Researcher: The target is the DUF4248 domain-containing protein from Bacteroides sp. 224.

Target sequence: MDNEKMFVVKTYLKAELAMMYHPTLSKDAAMYKMRQWILHNDELREAYSRIQGNPRDHYYTPKQVELIVKYLGVPVSHTY

Starting minibinder sequence: MSEKEREAVGKIIDAMSEEPEAVARELKKYLEEFGAESAKKVVEEYFPDVLDKLDEKGVDTDKMFEEHPEELIERIAEVLQ

A model of the two together, with the target as the first chain:
């Protein structure tokens, strides 16, 4: 019934969150797919760009995570 | 970023759903139209993970943007494969 644990909005490594959204992909493939999902959603892309900061950072901030979850939903593998 | 640049970035983003060669073609078109400095900003913003991978392999991506930008775009496509 409630087989999903609460997803915590906090700082995540980009690889960590990407693999939570794309658990069947390798690290590199998951990160590319995650970038692709963010960029292909026009509303998410525009909102994310305003709070992205340094794109070379290896982590998402809590605000970025909150925004991602708003548009993409909680990742399906965060409890597993 | 101008409206023309934003539209060109959209084509690069659309190419990400296709083969890496499509990404390379759109990046080369962008490089030709807007120059190496603008292309560098787009690649840093939209493909930072690829640049990190190239850096890990010992590629000096900053130097390549200045000296061999088309070659760097080919290297990006190779990482995407």
């Amino acid at each position: 019934m409630d087989n999903e644990k609460m997803f915590v909005v906090k700082t995540y490594l980009k690889a960590e969150l990407a693999m939570m959204y794309h658990p069947t992909l390798s690290k590199d493939a998951a990160m590319y797919k995650m970038r692709q999902w963010i960029l292909h959603n026009d509303e998410l892309r525009e909102a994310y760009s305003r709070i992205q900061g340094n794109p070379r950072d290896h982590y998402y901030t809590p605000k970025q995570v909150e925004l991602i979850v708003k548009y993409l939903g909680v990742p399906v593998s965060h409890t597993y | 970023m101008s409206e023309k640049e934003r539209e060109a970035v959209g084509k690069i983003i659309d190419a990400m759903s296709e083969e890496p060669e499509a990404v390379a073609r759109e990046l080369k078109k962008y490089l030709e139209e807007f120059g190496a400095e603008s292309a560098k900003k787009v690649v840093e913003e939209y493909f930072p993970d690829v640049l990190d991978k190239l850096d890990e392999k010992g590629v000096d991506t900053d130097k390549m943007f200045e000296e061999h930008p088309e070659e760097l775009i080919e290297r990006i496509a190779e990482v995407l494969q």

Modeller: All structures and outcomes here are computed, and none is confirmed by experiment.

Researcher: The binder's Asp52 forms a salt bridge with target Arg56 and a hydrogen bond to target His58. Is p.Asp52Tyr predicted to confer improved recognition of the target?

Modeller: No, predicted recognition worsens greatly, and the variant has no reliable pose. Tyrosine removes the negative charge and adds a bulky ring, and either change could disrupt this polar site. The starting design remains the parent sequence.

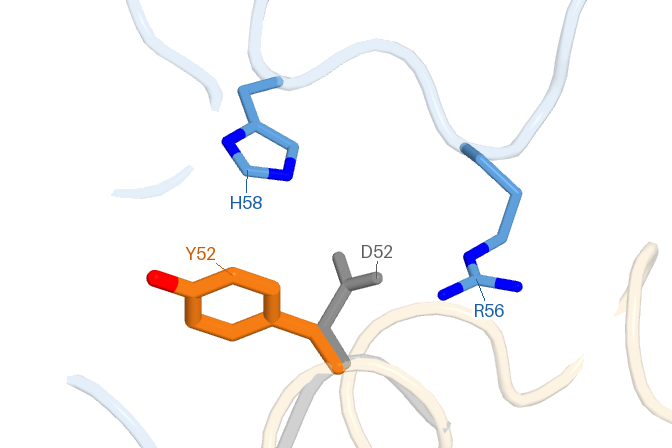
Edit p.Asp52Tyr overlaid on the parent pose, with the old side chain gray, the new one orange, and target Arg56 and His58 blue. Throughout, dashed lines are the polar contacts of just the one model drawn; a bond that most other predictions lack is treated as absent in the text.

Researcher: Binder Pro48, in helix 4, rests against target Arg35, Pro55 and Arg56. Does p.Pro48Lys improve predicted binding, or is it a liability?

Modeller: It's a severe predicted liability, so proline stays. The binder can't be placed with confidence. Lysine may be repelled by the arginines, or the site may need proline's compact, rigid ring.

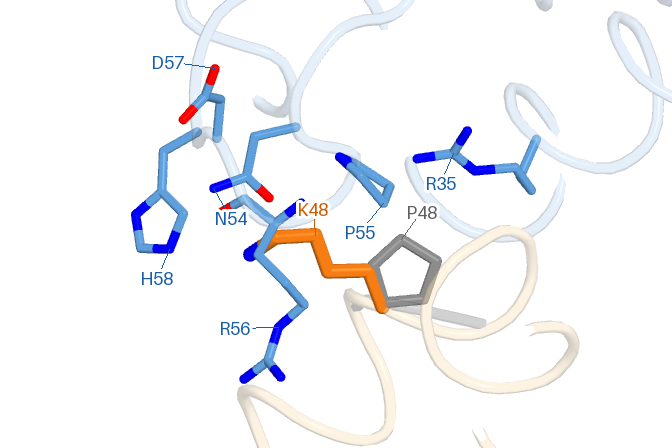
Edit p.Pro48Lys overlaid on the parent pose, near target Arg35, Pro55 and Arg56.

Researcher: Binder Asp14 grazes target His40, while binder Glu45 lightly touches target Arg35, Ser49, Gln52 and Pro55. How do p.Asp14Leu and p.Glu45Leu, together with p.Pro48Tyr at that same proline, alter modelled recognition?

Modeller: Modelled recognition worsens sharply, and all three are discarded. No dependable pose emerges. Losing the proline could be enough, but two acids disappear as well, so no single edit can be blamed.

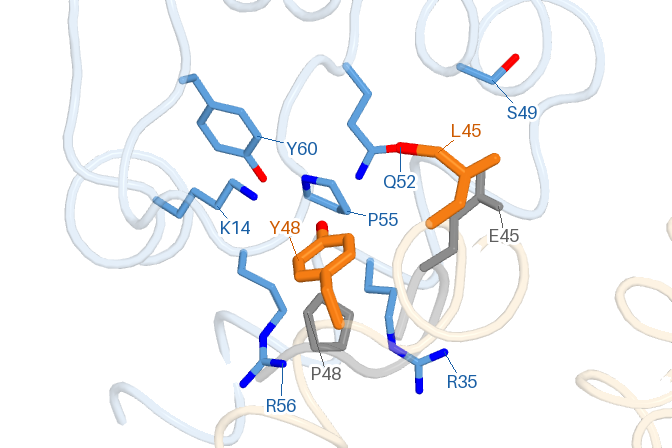
Edits p.Pro48Tyr and p.Glu45Leu, with target residues including Arg35, Gln52, Pro55 and Arg56.

Researcher: Tyr46, in binder helix 3, lies against target Leu39. Is p.Tyr46Gln expected to confer improved recognition?

Modeller: No, recognition is expected to be far worse, and the parent sequence stands. The variant's placement is uncertain, but a polar amide is probably a poor partner for the target's hydrophobic leucine.

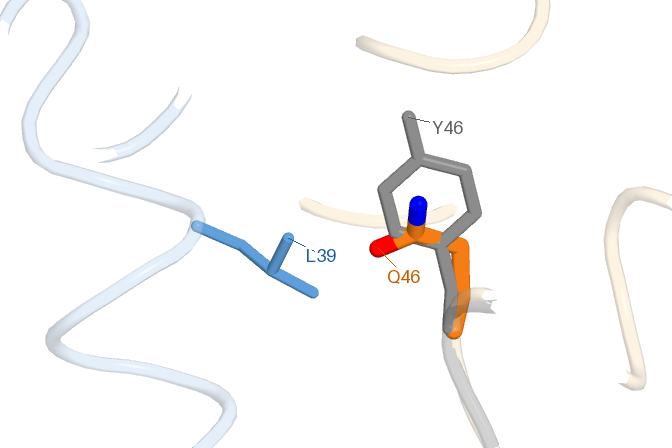
Edit p.Tyr46Gln overlaid on the parent pose, beside target Leu39.

Researcher: Back at the proline that meets target Arg35, Pro55 and Arg56, does the uncharged p.Pro48Gln improve computed binding, or is it a liability?

Modeller: It's a major computed liability and is dropped. Again there is no trustworthy pose. Since glutamine and lysine both fare badly, the loss of proline's shape or backbone constraint is a likelier explanation than charge alone.

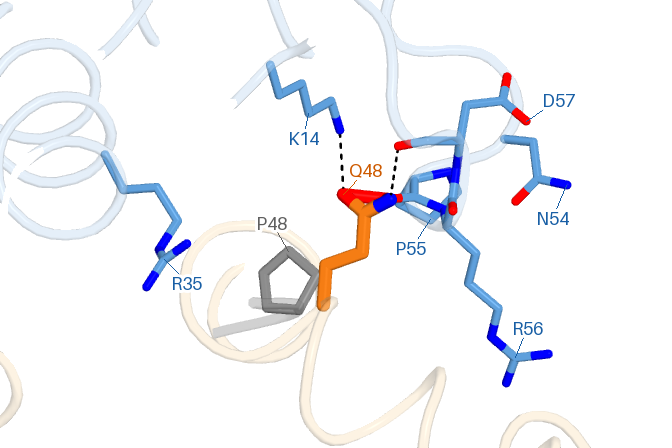
Edit p.Pro48Gln, with target residues including Arg35, Pro55 and Arg56.

Researcher: Binder Tyr46 contacts target Leu39, binder Asp49 contacts target Met31, and Phe65 in binder helix 5 has no lasting target contact. How do p.Tyr46Leu, p.Asp49Glu and p.Phe65Leu together alter predicted recognition?

Modeller: Predicted recognition improves, and this variant becomes the parent sequence. Leu46 still meets target Leu39. Glu49 keeps target Met31 and adds packing and a salt bridge with target Arg35, while Leu65 stays off the interface. Binder Glu45 also gains a hydrogen bond to target Gln52. The longer reach of Glu49 plausibly helps, though the edits' contributions can't be separated.

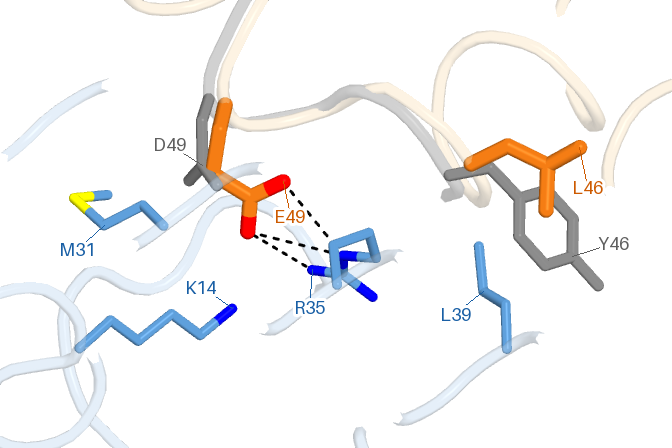
Edits p.Asp49Glu and p.Tyr46Leu, with target Lys14, Met31, Arg35 and Leu39.

Researcher: Ala77, in binder helix 6, makes no sustained contact with the target. Is p.Ala77Leu predicted to confer improved recognition?

Modeller: Yes, predicted recognition improves, and the edit joins the parent sequence. Leucine makes no sustained target contact either, so the contacts don't explain the gain. It might fill space within the binder and steady its helices.

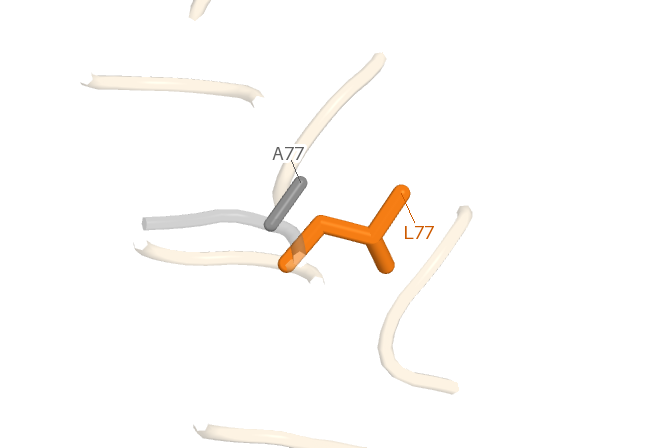
Edit p.Ala77Leu, with no target residue near enough to draw.

Researcher: Asp55, in binder helix 4, forms a salt bridge with target Arg56. Does p.Asp55Glu improve modelled binding, or is it a liability?

Modeller: It's a liability for modelled binding, so aspartate stays. The salt bridge survives, leaving the cause unclear. Perhaps the longer, more flexible side chain costs more to hold in place for the same interaction.

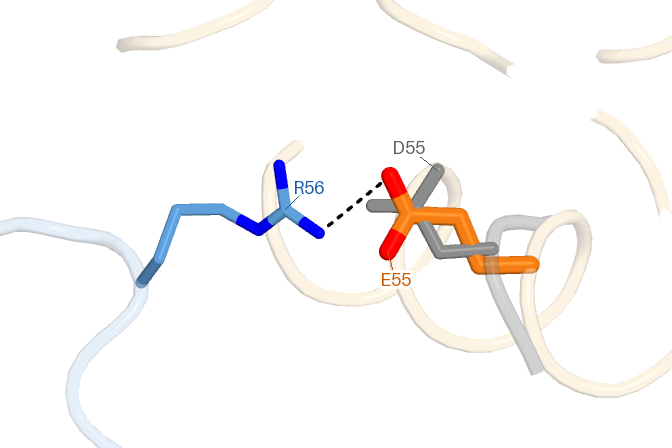
Edit p.Asp55Glu beside target Arg56.

Researcher: Leu80, in binder helix 6, sits against target Tyr32. How is p.Leu80Ser expected to alter the way the binder recognises the target?

Modeller: Expected recognition worsens greatly, and leucine is retained. Serine still touches target Tyr32, but binder Glu49 loses its packing against target Arg35. A small polar side chain probably covers the aromatic ring less well than leucine does.

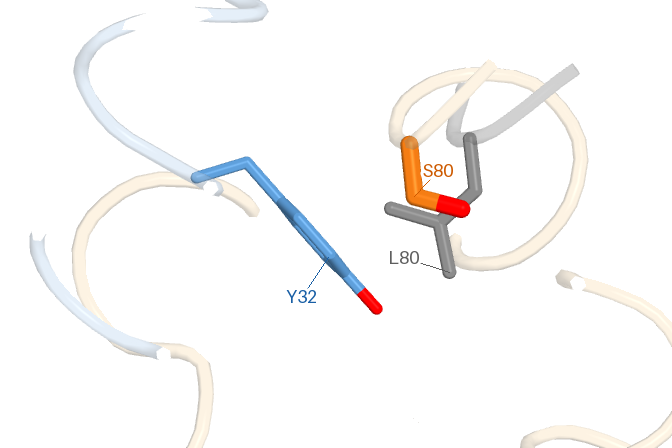
Edit p.Leu80Ser beside target Tyr32.

Researcher: Glu44, in binder helix 3, only brushes target Pro55. Does p.Glu44Lys confer improved recognition in the predictions?

Modeller: No, predicted recognition is much worse, so glutamate stays. Lysine brushes the same proline, and the contacts offer no explanation. The charge reversal may be unfavorable near a target surface rich in basic residues.

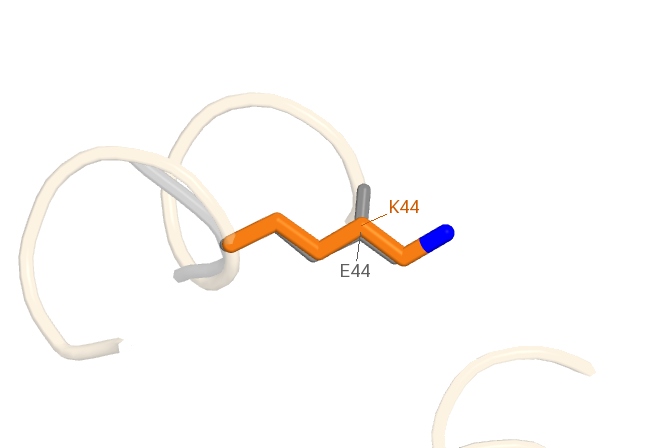
Edit p.Glu44Lys, with no target residue within drawing range.

Researcher: Binder Leu46 now supplies the contact with target Leu39. Does p.Leu46Gln improve predicted binding, or is it a liability?

Modeller: It's a large predicted liability, and the parent sequence is unchanged. No convincing pose appears. Tyrosine and leucine are both accommodated here, while glutamine fails in place of either, which suggests a need for hydrophobic surface, aromatic or not.

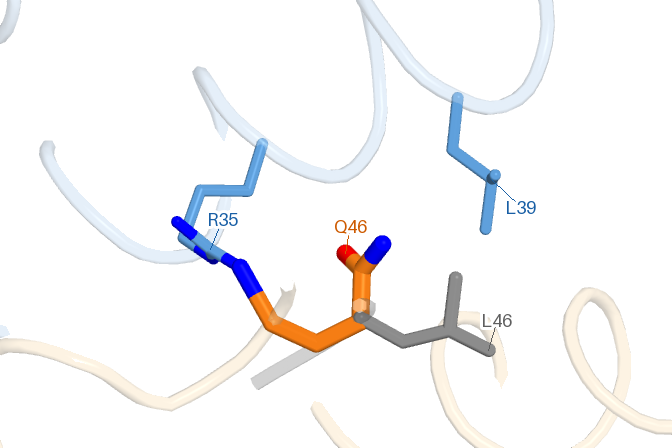
Edit p.Leu46Gln, with target Arg35 and Leu39.

Researcher: Binder Asp52 lies against target Arg56, pairs with its charge and hydrogen-bonds to target His58. How does p.Asp52Glu alter computed recognition?

Modeller: Computed recognition improves, and the edit enters the parent sequence. Glu52 gives up target Arg56 but keeps the hydrogen bond to target His58 and now packs against that residue too. Elsewhere, binder Glu45 gains a salt bridge with target Arg45, binder Glu49 meets target Lys14, and binder Leu51 settles against target Arg56. The extra length seems to allow a better fit across the interface.

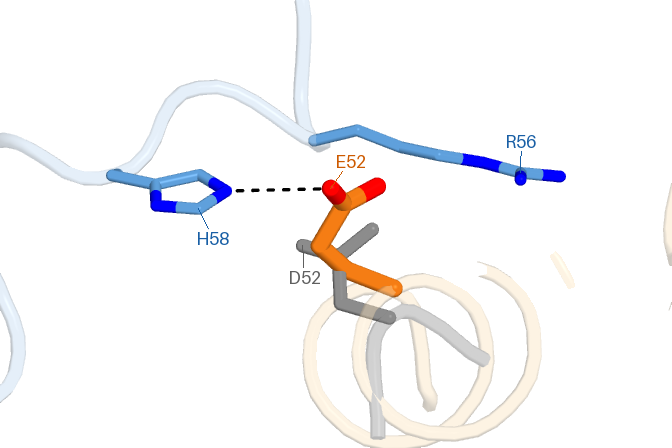
Edit p.Asp52Glu, with target Arg56 and His58.

Researcher: In binder helix 1, Ile13 nestles against target Leu39, His40 and Arg45, and binder Asp14 skims that histidine. Binder Glu52 engages target His58. Are p.Ile13Val, p.Asp14Glu and p.Glu52Asp together predicted to confer improved recognition?

Modeller: No, predicted recognition worsens sharply, and none is kept. Val13 loses target Arg45, and Glu14 has no stable target contact. Asp52 returns to target Arg56 while still bonding to His58. Some earlier contacts reappear, and those just gained by binder Glu45, Glu49 and Leu51 vanish. The reversal probably contributes, as may the shorter valine, but their shares are unknown.

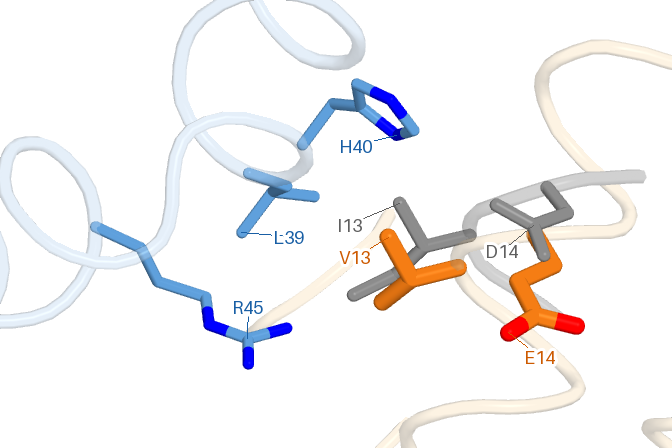
Edits p.Ile13Val and p.Asp14Glu, with target Leu39, His40 and Arg45.

Researcher: Binder Glu49 lies against target Lys14 and Arg35, forming salt bridges with both. Does p.Glu49Gln improve modelled binding, or is it a liability?

Modeller: It's a severe liability in the models, so glutamate stays. The variant has no reliable placement. Glutamine is nearly the same size but neutral, which points to the negative charge as the important feature.

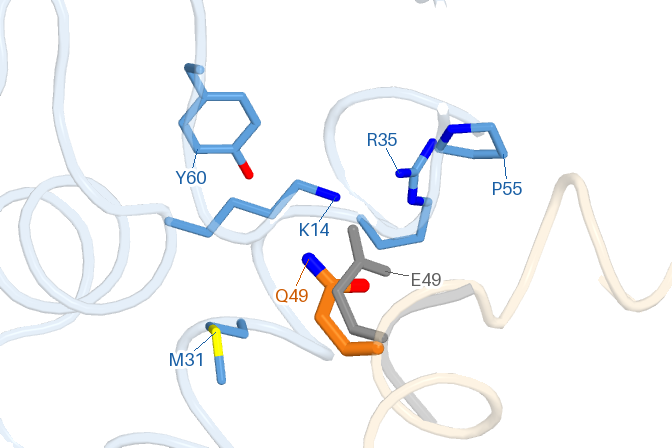
Edit p.Glu49Gln overlaid on the parent pose, near target Lys14, Met31 and Arg35.

Researcher: How does p.Glu49Phe, replacing that same partner of target Lys14 and Arg35, alter predicted recognition?

Modeller: Predicted recognition worsens greatly, and the edit is set aside. The pose is again uncertain. Although target Met31 is nearby, a hydrophobic ring apparently can't make up for the lost salt bridges.

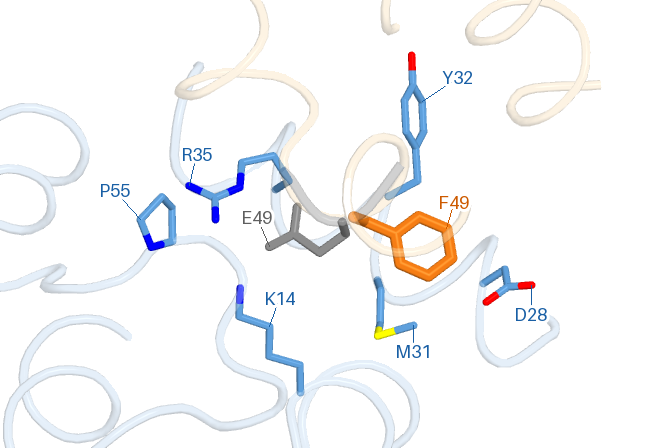
Edit p.Glu49Phe overlaid on the parent pose, near target Lys14, Met31, Tyr32 and Arg35.

Researcher: Binder Glu45 pairs with target Arg45, while binder Leu46 and Leu51 rest against target Leu39 and Arg56 respectively. Are p.Glu45Arg, p.Leu46Met and p.Leu51Phe expected to confer improved recognition?

Modeller: No, expected recognition is far worse, and the parent sequence stands. The binder can't be positioned confidently. An arginine facing target Arg45 could turn attraction into repulsion, but either leucine replacement might also disturb the fit.

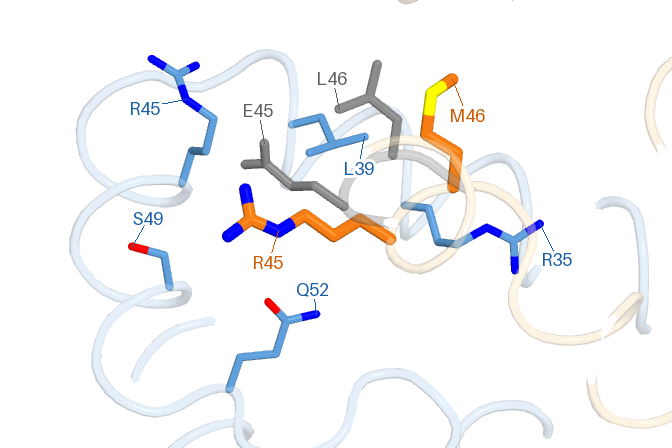
Edits p.Glu45Arg and p.Leu46Met, with target residues including Leu39, Arg45 and Gln52.

Researcher: Which design comes out best overall?

Modeller: The one carrying p.Tyr46Leu, p.Asp49Glu, p.Asp52Glu, p.Phe65Leu and p.Ala77Leu. Its predicted binding is far better than the starting design's, and its interface is modelled with confidence.

Final sequence: MSEKEREAVGKIIDAMSEEPEAVARELKKYLEEFGAESAKKVVEELFPEVLEKLDEKGVDTDKMLEEHPEELIERILEVLQ

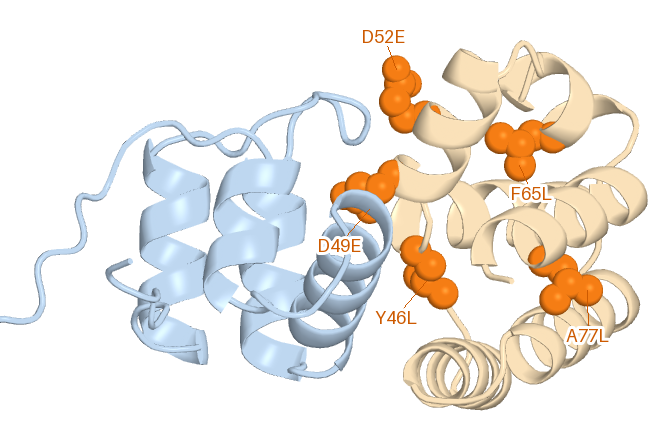
The final complex, with the target pale blue, the binder pale orange and side chains that differ from the start as orange spheres.

Researcher: What does this target want from a binder?

Modeller: The predictions favor acidic side chains facing its basic residues. Binder Glu49 pairs with target Lys14 and Arg35, binder Glu45 with target Arg45, and binder Asp55 and Asp62 with target Arg56. The preferred length depends on the site: glutamate at binder position 52, beside target His58, but aspartate at 55.

They also favor hydrophobic cover for target Leu39 and Tyr32, supplied by binder Ile13, Met16, Leu46, Phe47, Val50 and Leu80, though only positions 46 and 80 are probed singly. Proline is preferred at binder position 48, against target Arg35 and Pro55, and leucine beats alanine at 77, away from the interface.

On the binder, the predictions argue against glutamine at 46, serine at 80, tyrosine at 52, replacing Pro48, removing the charge at 49 or reversing it at 44.